Side-chain swaps in a nanobody against a flavodoxin-like protein

The target was a flavodoxin-like domain-containing protein from Eubacteriales.

Target sequence: MKLLILYYSKTGFTRRYAQWLGEDLSCDCVPFESRSGVDLFQYDAVAFGSSLRAGKIRKLSWFRKQLPKLKGKRLAVFFTGAMGPDPQAVQKAISQNLTPQEREQVKAFYLWGGLNYDAMEGMDKWMMGVFRKMLQSKKDPTEEDKQAAKMVASSFDKTDRASLEPLENYLRG

Starting nanobody, numbered sequentially along the chain: QLQLVESGGGLVQAGGSMRLSCAASRNFDTYIVGWHRQAPGKQRELVAKIFGDRTDYADSVKGRFTISRDNTKNTVYLQMNSLKVEDTAVYYCAAASYLSIIPYWGQGTQVTVSS

Co-folded model of the target and the binder:
């Protein structure tokens, strides 16, 4: 079985999971920026990895456009975020990012990542900076605001190689 | 926890104007708030979003729609001018913090533009 891991990663958490998958499954592992150098039709299975931003899986629209051409293949999406994996929130995020028809073709998996301010670039770094400042300077913070402020006070890493087991089992068949 | 209620929809003639409101059940100043729309048989699409002082618009509505925010009223507005029949849709308000796994959604308000 020929398997491809294609991933989009800006702060490194999705890349780490993609690299672990590539090692564990002895398969091709290609960054999204190099996607023109691969032909998805040549693979029996494809996993697309990315990260969340405000509930949206980045670059997923590109992968969704490929799905009609990939019928009959084993397909997965894995996505990382800073929040811990609450099962109900994860299932709602999947529902909001993939249609019911697409979910019949593709299985989605959430993986806990983290925050890495030193690796953030451009607009994302600016937006997170504004978000942190707004939380710190808020006159009447809610308890939710206070919890968010504590979480984003510093970089953290919650990646866990063991959390890949369900995705690896799915990809192996 | 966060509830969003849209209002202001209805029937309007082409070329007309309409303002939608999204009222939040509590302060949501730190949220990214967006207006989305879904026409019959089409996928839901982002129309406009606001975060702090920054706004962004879909190409199809630039120059005609304006998103704004009144934090003293916990409300985000969508001013829709020069309305076209193709703007007919159910309009949804969504709010998510930068870290959210999922956004919060309202139930939607119908906008119908007649020629």
């Amino acid at each position: 079985m020929k398997l491809l891991i294609l991933y989009y990663s800006k702060t490194g958490f999705t890349r780490r999971y993609a690299q672990w998958l590539g090692e564990d499954l002895s398969c091709d592992c290609v960054p999204f920026e190099s996607r023109s150098g691969v032909d998805l039709f040549q693979y029996d299975a494809v996993a697309f990895g990315s990260s969340l931003r405000a509930g949206k899986i980045r670059k997923l629209s590109w992968f969704r456009k490929q799905l009609p051409k990939l019928k009959g293949k084993r397909l997965a999406v894995f996505f990382t975020g800073a929040m811990g994996p609450d099962p109900q929130a994860v299932q709602k995020a999947i529902s909001q990012n993939l249609t019911p028809q697409e979910r019949e073709q593709v299985k989605a998996f959430y993986l806990w990542g983290g925050l890495n301010y030193d690796a953030m670039e451009g607009m994302d770094k600016w937006m997170m900076g504004v978000f942190r400042k707004m939380l710190q300077s808020k006159k009447d913070p809610t308890e939710e605001d206070k919890q968010a402020a504590k979480m984003v006070a510093s970089s953290f890493d919650k990646t866990d190689r063991a959390s890949l087991e369900p995705l690896e089992n799915y990809l192996r068949g | 926890q966060l509830q969003l209620v849209e209002s202001g929809g209805g029937l309007v003639q082409a070329g007309g104007s309409m303002r939608l409101s999204c009222a939040a059940s509590r302060n949501f100043d730190t949220y990214i708030v967006g207006w989305h729309r879904q026409a019959p048989g089409k996928q839901r699409e982002l129309v406009a979003k606001i975060f702090g002082d920054r706004t962004d618009y879909a190409d199809s509505v630039k120059g005609r729609f304006t998103i704004s925010r009144d934090n003293t009223k916990n409300t985000v507005y969508l001013q829709m001018n020069s309305l076209k029949v193709e703007d007919t849709a159910v309009y949804y308000c969504a709010a998510a913090s930068y870290l959210s796994i999922i956004p919060y959604w309202g139930q939607g308000t119908q906008v119908t533009v007649s020629s």

All structures and effects on binding described here were computed rather than measured.

Applied to the starting binder, Ser97Thr+Ile102Pro was predicted to be highly detrimental to binding. Both positions lie in CDR3, the third binding loop, where Ser97 had rested against target Phe131 and Ile102 against target Lys92 and Ala93. The variant could not be placed reliably on the target. Proline restricts the backbone and may have disturbed the loop, but the effects of the two swaps could not be separated.

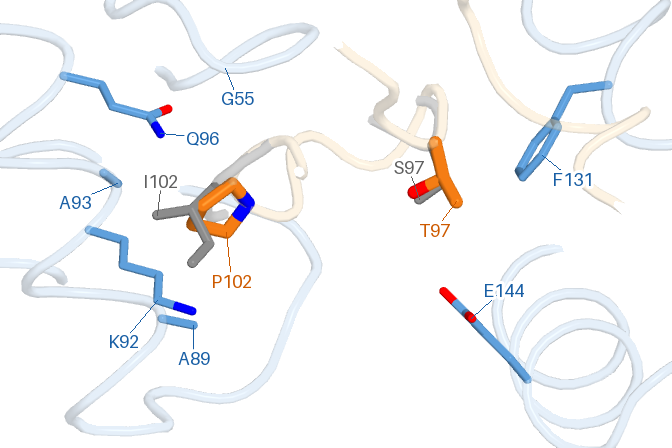
Ser97Thr+Ile102Pro near target Lys92, Ala93 and Phe131, with old side chains in gray, new ones in orange and target residues in blue. Only one of the repeated predictions is pictured each time, with dashes for its possible hydrogen bonds; the discussion ignores those that don't recur across predictions.

With Leu99Val+Ile101Thr, the binder was predicted to hold the target less firmly. In CDR3, Leu99 had nestled among target Met83, Phe131, Met151 and Val152, and Ile101 among target Leu52, Met83, Ala89 and Tyr110. No dependable model of the new contacts emerged. Shortening one side chain and making the other smaller and polar probably left these hydrophobic surfaces less well covered.

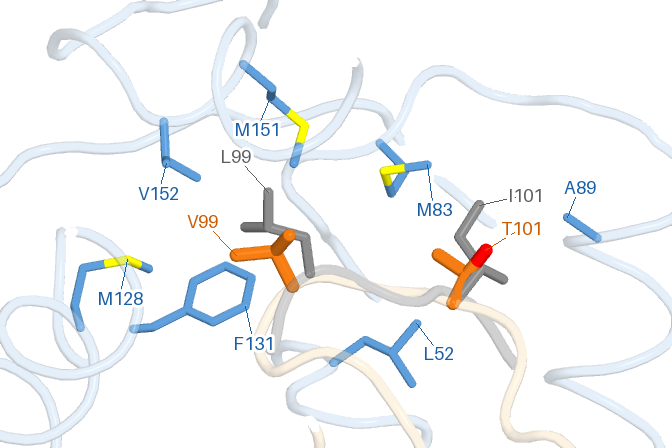
Leu99Val+Ile101Thr among target Leu52, Met83, Ala89, Phe131, Met151 and Val152.

Carrying Ala96Val, the modelled complex appeared less stable than that of the incumbent, the best design so far. Ala96 of CDR3 had lain against Ala54 in a target loop. The variant's binding geometry was uncertain, but the loss suggested room for a methyl group and little more.

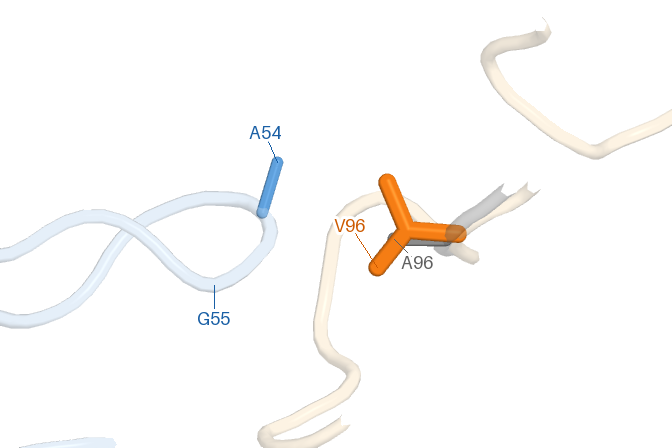
Ala96Val beside target Ala54 and Gly55.

The Arg54Val+Ala96Pro variant was expected to bind far less avidly than the incumbent. Arg54 of CDR2 had laid its long side chain against target Met123 and Trp126, a reach that valine lacks, while proline altered the backbone next to target Ala54. Either swap could have been responsible, and the prediction offered no trustworthy arrangement to inspect.

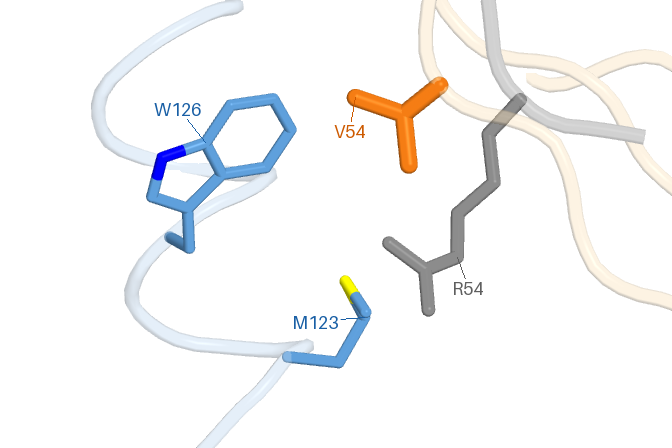
Arg54Val beside target Met123 and Trp126.

Checked in silico, Tyr31Trp looked like a wash. Tyr31 of CDR1 had formed a hydrogen bond to target Glu144, which tryptophan only grazed. Elsewhere, binder Tyr98 gained a hydrogen bond to the backbone of target Asp124, and binder Ser97 lost contact with target Phe131. Either these changes offset each other or the original bond contributed little.

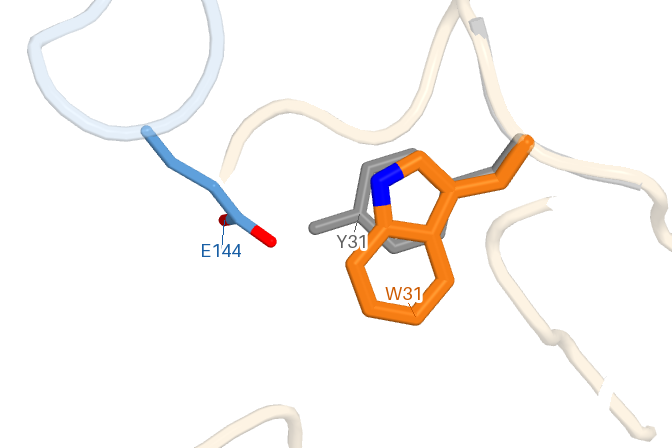
Tyr31Trp beside target Glu144.

The predicted outcome of Phe51Met for engagement of the target was a loss. The ring of Phe51, in CDR2, had covered Met127, Val130 and Phe131 on a target helix. Where methionine would sit remained unresolved. It is also hydrophobic, so the result suggested that this patch preferred a broad, rigid ring to a flexible chain.

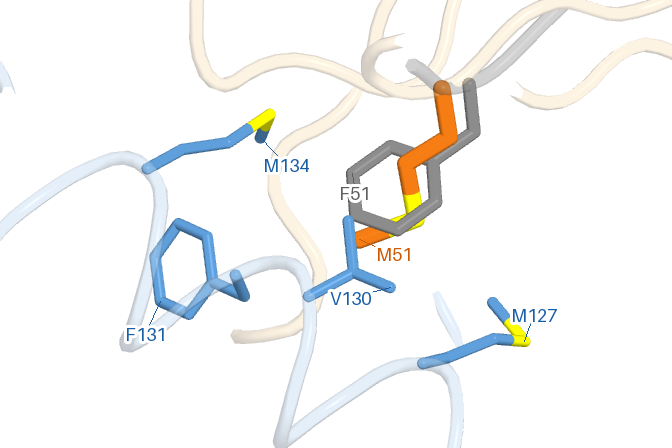
Phe51Met facing target Met127, Val130, Phe131 and Met134.

Applied to the same binder, Phe51Asp+Arg54Lys was predicted to harm binding severely. The original CDR2 pair had spanned a hydrophobic stretch from target Met123 to Phe131, and the variant found no convincing fit. Burying aspartate there would carry a steep cost in lost hydration, although the swap to lysine may also have contributed. The starting design remained the incumbent.

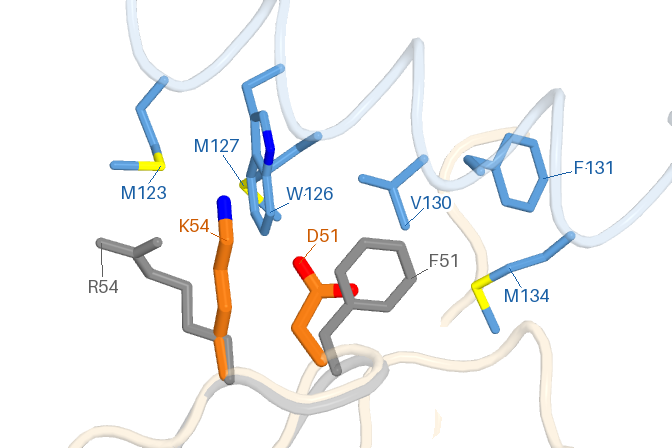
Phe51Asp+Arg54Lys, laid onto the earlier design's pose, near target Met123, Trp126, Met127, Val130 and Phe131.

With Tyr98Pro, the binder was predicted to hold the target far more firmly. Tyr98 of CDR3 had touched target Arg53, Met127, Met128 and Phe131 and shared a backbone hydrogen bond with target Ala54. Proline kept only the packing against Met127 and Phe131, so the contacts did not explain the gain. Its ring may have held the loop in a suitable shape, or removing tyrosine may have relieved crowding. This variant became the incumbent.

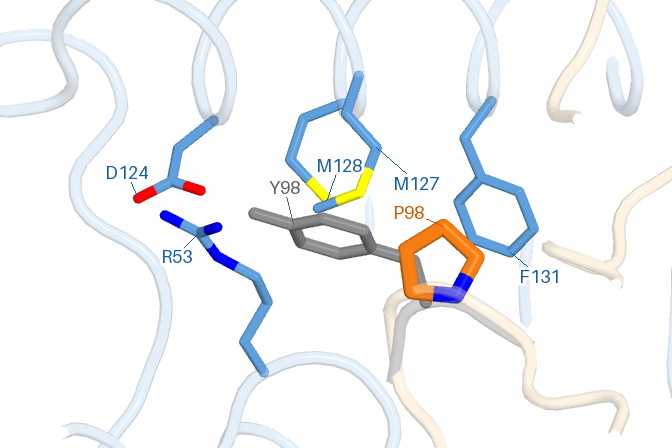
Tyr98Pro among target Arg53, Met127, Met128 and Phe131.

Carrying Ser100His, the computed complex appeared less stable than the incumbent's. Ser100 of CDR3 had been joined to target Gly55 by a hydrogen bond between backbones. Histidine lost that link and bonded to target Glu144, while binder Leu99 gained contact with target Ala148. The backbone pairing was apparently worth more than its replacements.

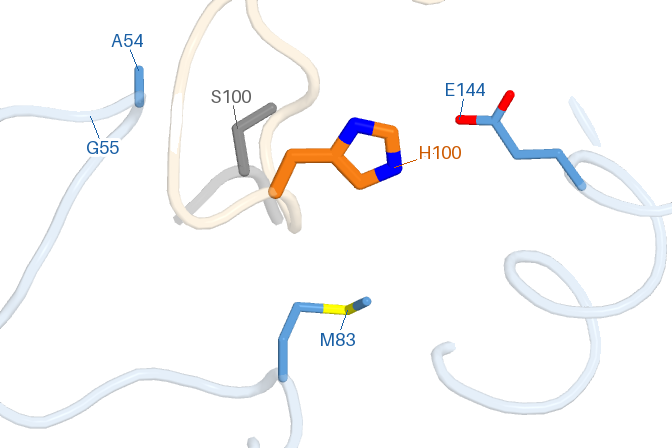
Ser100His near target Ala54, Gly55, Met83 and Glu144.

The Asn27Ser variant was expected to bind about as well as the incumbent. At this CDR1 position, serine preserved the hydrogen bond to target Lys138, so either small polar residue seemed adequate. A new salt bridge from binder Asp29 to the same lysine brought no evident benefit, and the swap was not kept.

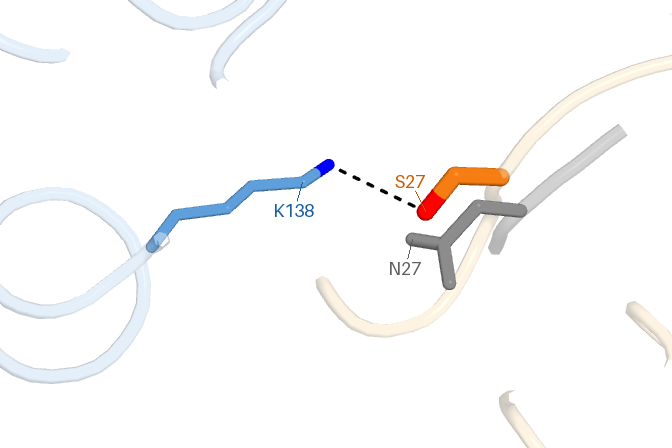
Asn27Ser beside target Lys138.

Checked in silico, Leu99Ile looked like an upgrade. In the incumbent, Leu99 touched target Met83, Phe131 and Val152. Isoleucine retained these and also reached target Ala82, Met128 and Met151. Binder Pro98 gained the backbone hydrogen bond to target Ala54, although binder Phe51 lost contact with target Met134. Because the two isomers differ only in where they branch, the gain probably reflected a better match of shape to the pocket. The swap joined Tyr98Pro in the incumbent.

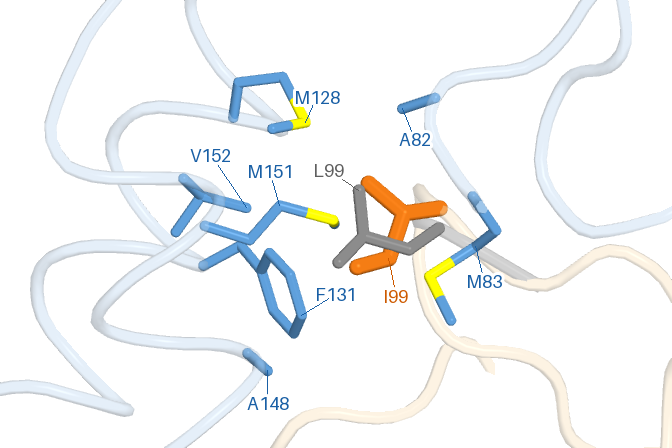
Leu99Ile among target Ala82, Met83, Met128, Phe131, Met151 and Val152.

The computed outcome of Ser100Trp was a loss of engagement. Tryptophan spread across target Met83, Glu144, Ala148 and Met151 and formed a hydrogen bond to Glu144. However, the backbone bonds from binder positions 100 and 98 to target Gly55 and Ala54 both disappeared, and nearby packing shifted. As with histidine, a large side chain seemed to gain contacts at the expense of more valuable backbone pairing.

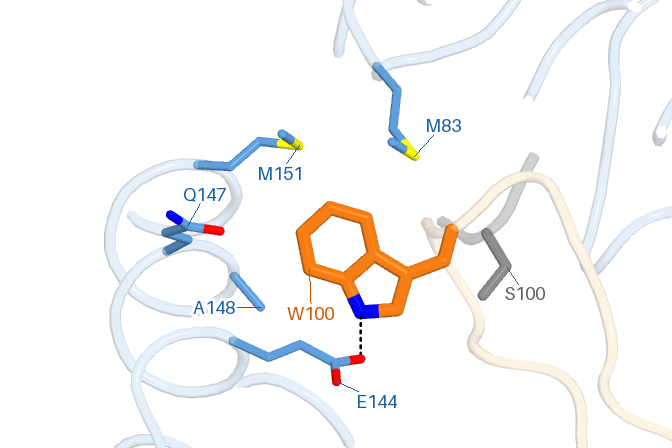
Ser100Trp near target Met83, Glu144, Ala148 and Met151.

Applied to the incumbent, Ser97Thr+Pro103Glu was predicted to benefit binding. Threonine rested against target Phe131 as serine had. Pro103 of CDR3 had simply leaned on target Gln96, whereas glutamate formed a backbone hydrogen bond to it and a salt bridge with target Lys56. Among other shifts, binder Phe51 regained target Met134, binder Ile99 lost target Met151, and binder Trp105 lost a hydrogen bond to target Gln96. The new charge pair was a plausible source of the gain, though neither swap was tested alone. Both were carried forward. Threonine's acceptance here also hinted that Ile102Pro had caused the first variant's loss, although the surrounding loop had since changed.

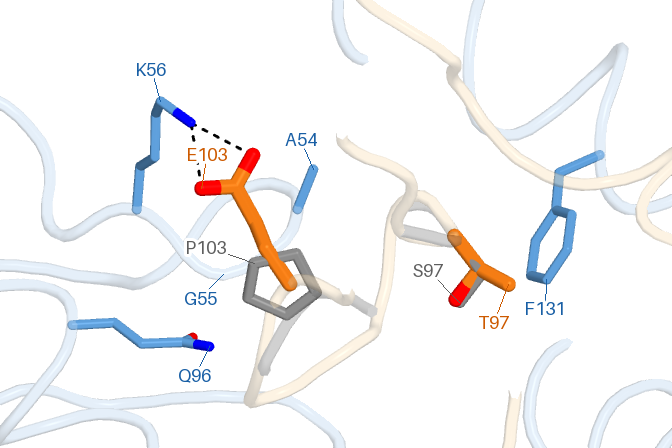
Ser97Thr+Pro103Glu near target Lys56, Gln96 and Phe131.

With Asp29Gly+Ile101Arg, the binder was predicted to hold the target about as firmly as before. Position 29 of CDR1 only brushed target Met134 with either residue. Arginine kept isoleucine's contacts with target Leu52, Met83, Ala89 and Tyr110 and added a hydrogen bond to the backbone of target Gly84. Its hydrocarbon stem apparently stood in for isoleucine, but the pair offered no net advantage and was not kept.

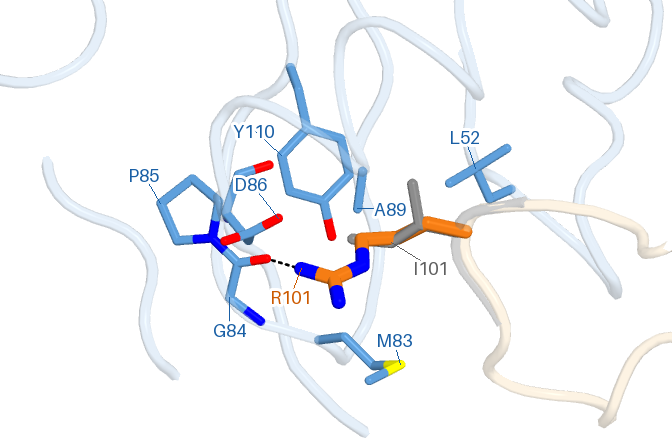
Ile101Arg among target Leu52, Met83, Gly84, Ala89 and Tyr110.

Carrying Arg26Tyr, the modelled complex appeared about as stable as the incumbent's. Arg26 of CDR1 had formed a salt bridge with target Glu144. Tyrosine replaced it with a hydrogen bond and touched target Thr142, while binder Asn27 gained packing against target Lys138. The positive charge therefore seemed replaceable, and the incumbent stood.

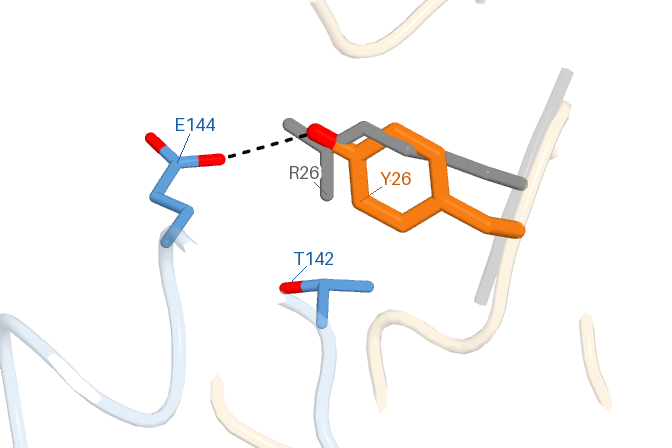
Arg26Tyr beside target Thr142 and Glu144.

The best design overall carried Ser97Thr+Tyr98Pro+Leu99Ile+Pro103Glu, all in CDR3. Its interface was modelled with confidence, and its predicted binding was far better than that of the start.

Final sequence: QLQLVESGGGLVQAGGSMRLSCAASRNFDTYIVGWHRQAPGKQRELVAKIFGDRTDYADSVKGRFTISRDNTKNTVYLQMNSLKVEDTAVYYCAAATPISIIEYWGQGTQVTVSS

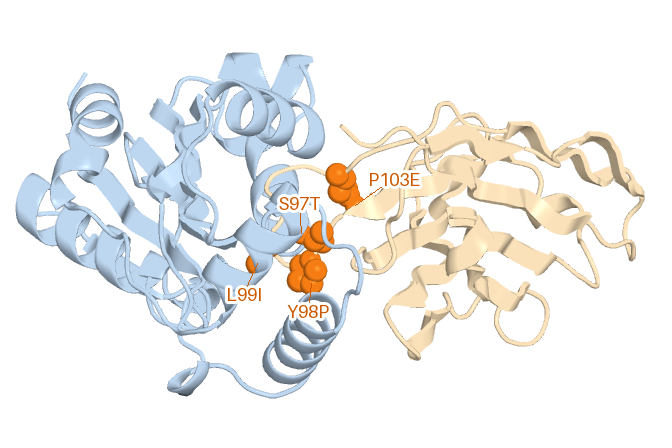
The final complex, with the target in pale blue, the binder in pale orange and the side chains that differ from the start as orange spheres.

Taken together, the predictions favored a binder that covered the target's methionine-rich surface around Phe131 with well-fitted hydrophobic side chains. In CDR3 this meant proline at 98, isoleucine at 99, and enough hydrocarbon at 101 to reach target Leu52 and Tyr110. In CDR2 it meant phenylalanine at 51, with Arg54 retained alongside. The predictions also favored small residues at binder positions 96 and 100, where CDR3 ran along target Ala54 and Gly55, and glutamate at 103 facing target Lys56, in company with threonine at 97. The tested CDR1 positions were more permissive.

The predictions disfavored extra bulk at binder positions 96 and 100, even when it added contacts, and removal of the ring at 51. On the weaker evidence of paired swaps, they also argued against proline at 96 or 102 and against shrinking 99 and 101 together. Shape and backbone pairing appeared to matter more to this target than the sheer extent of contact.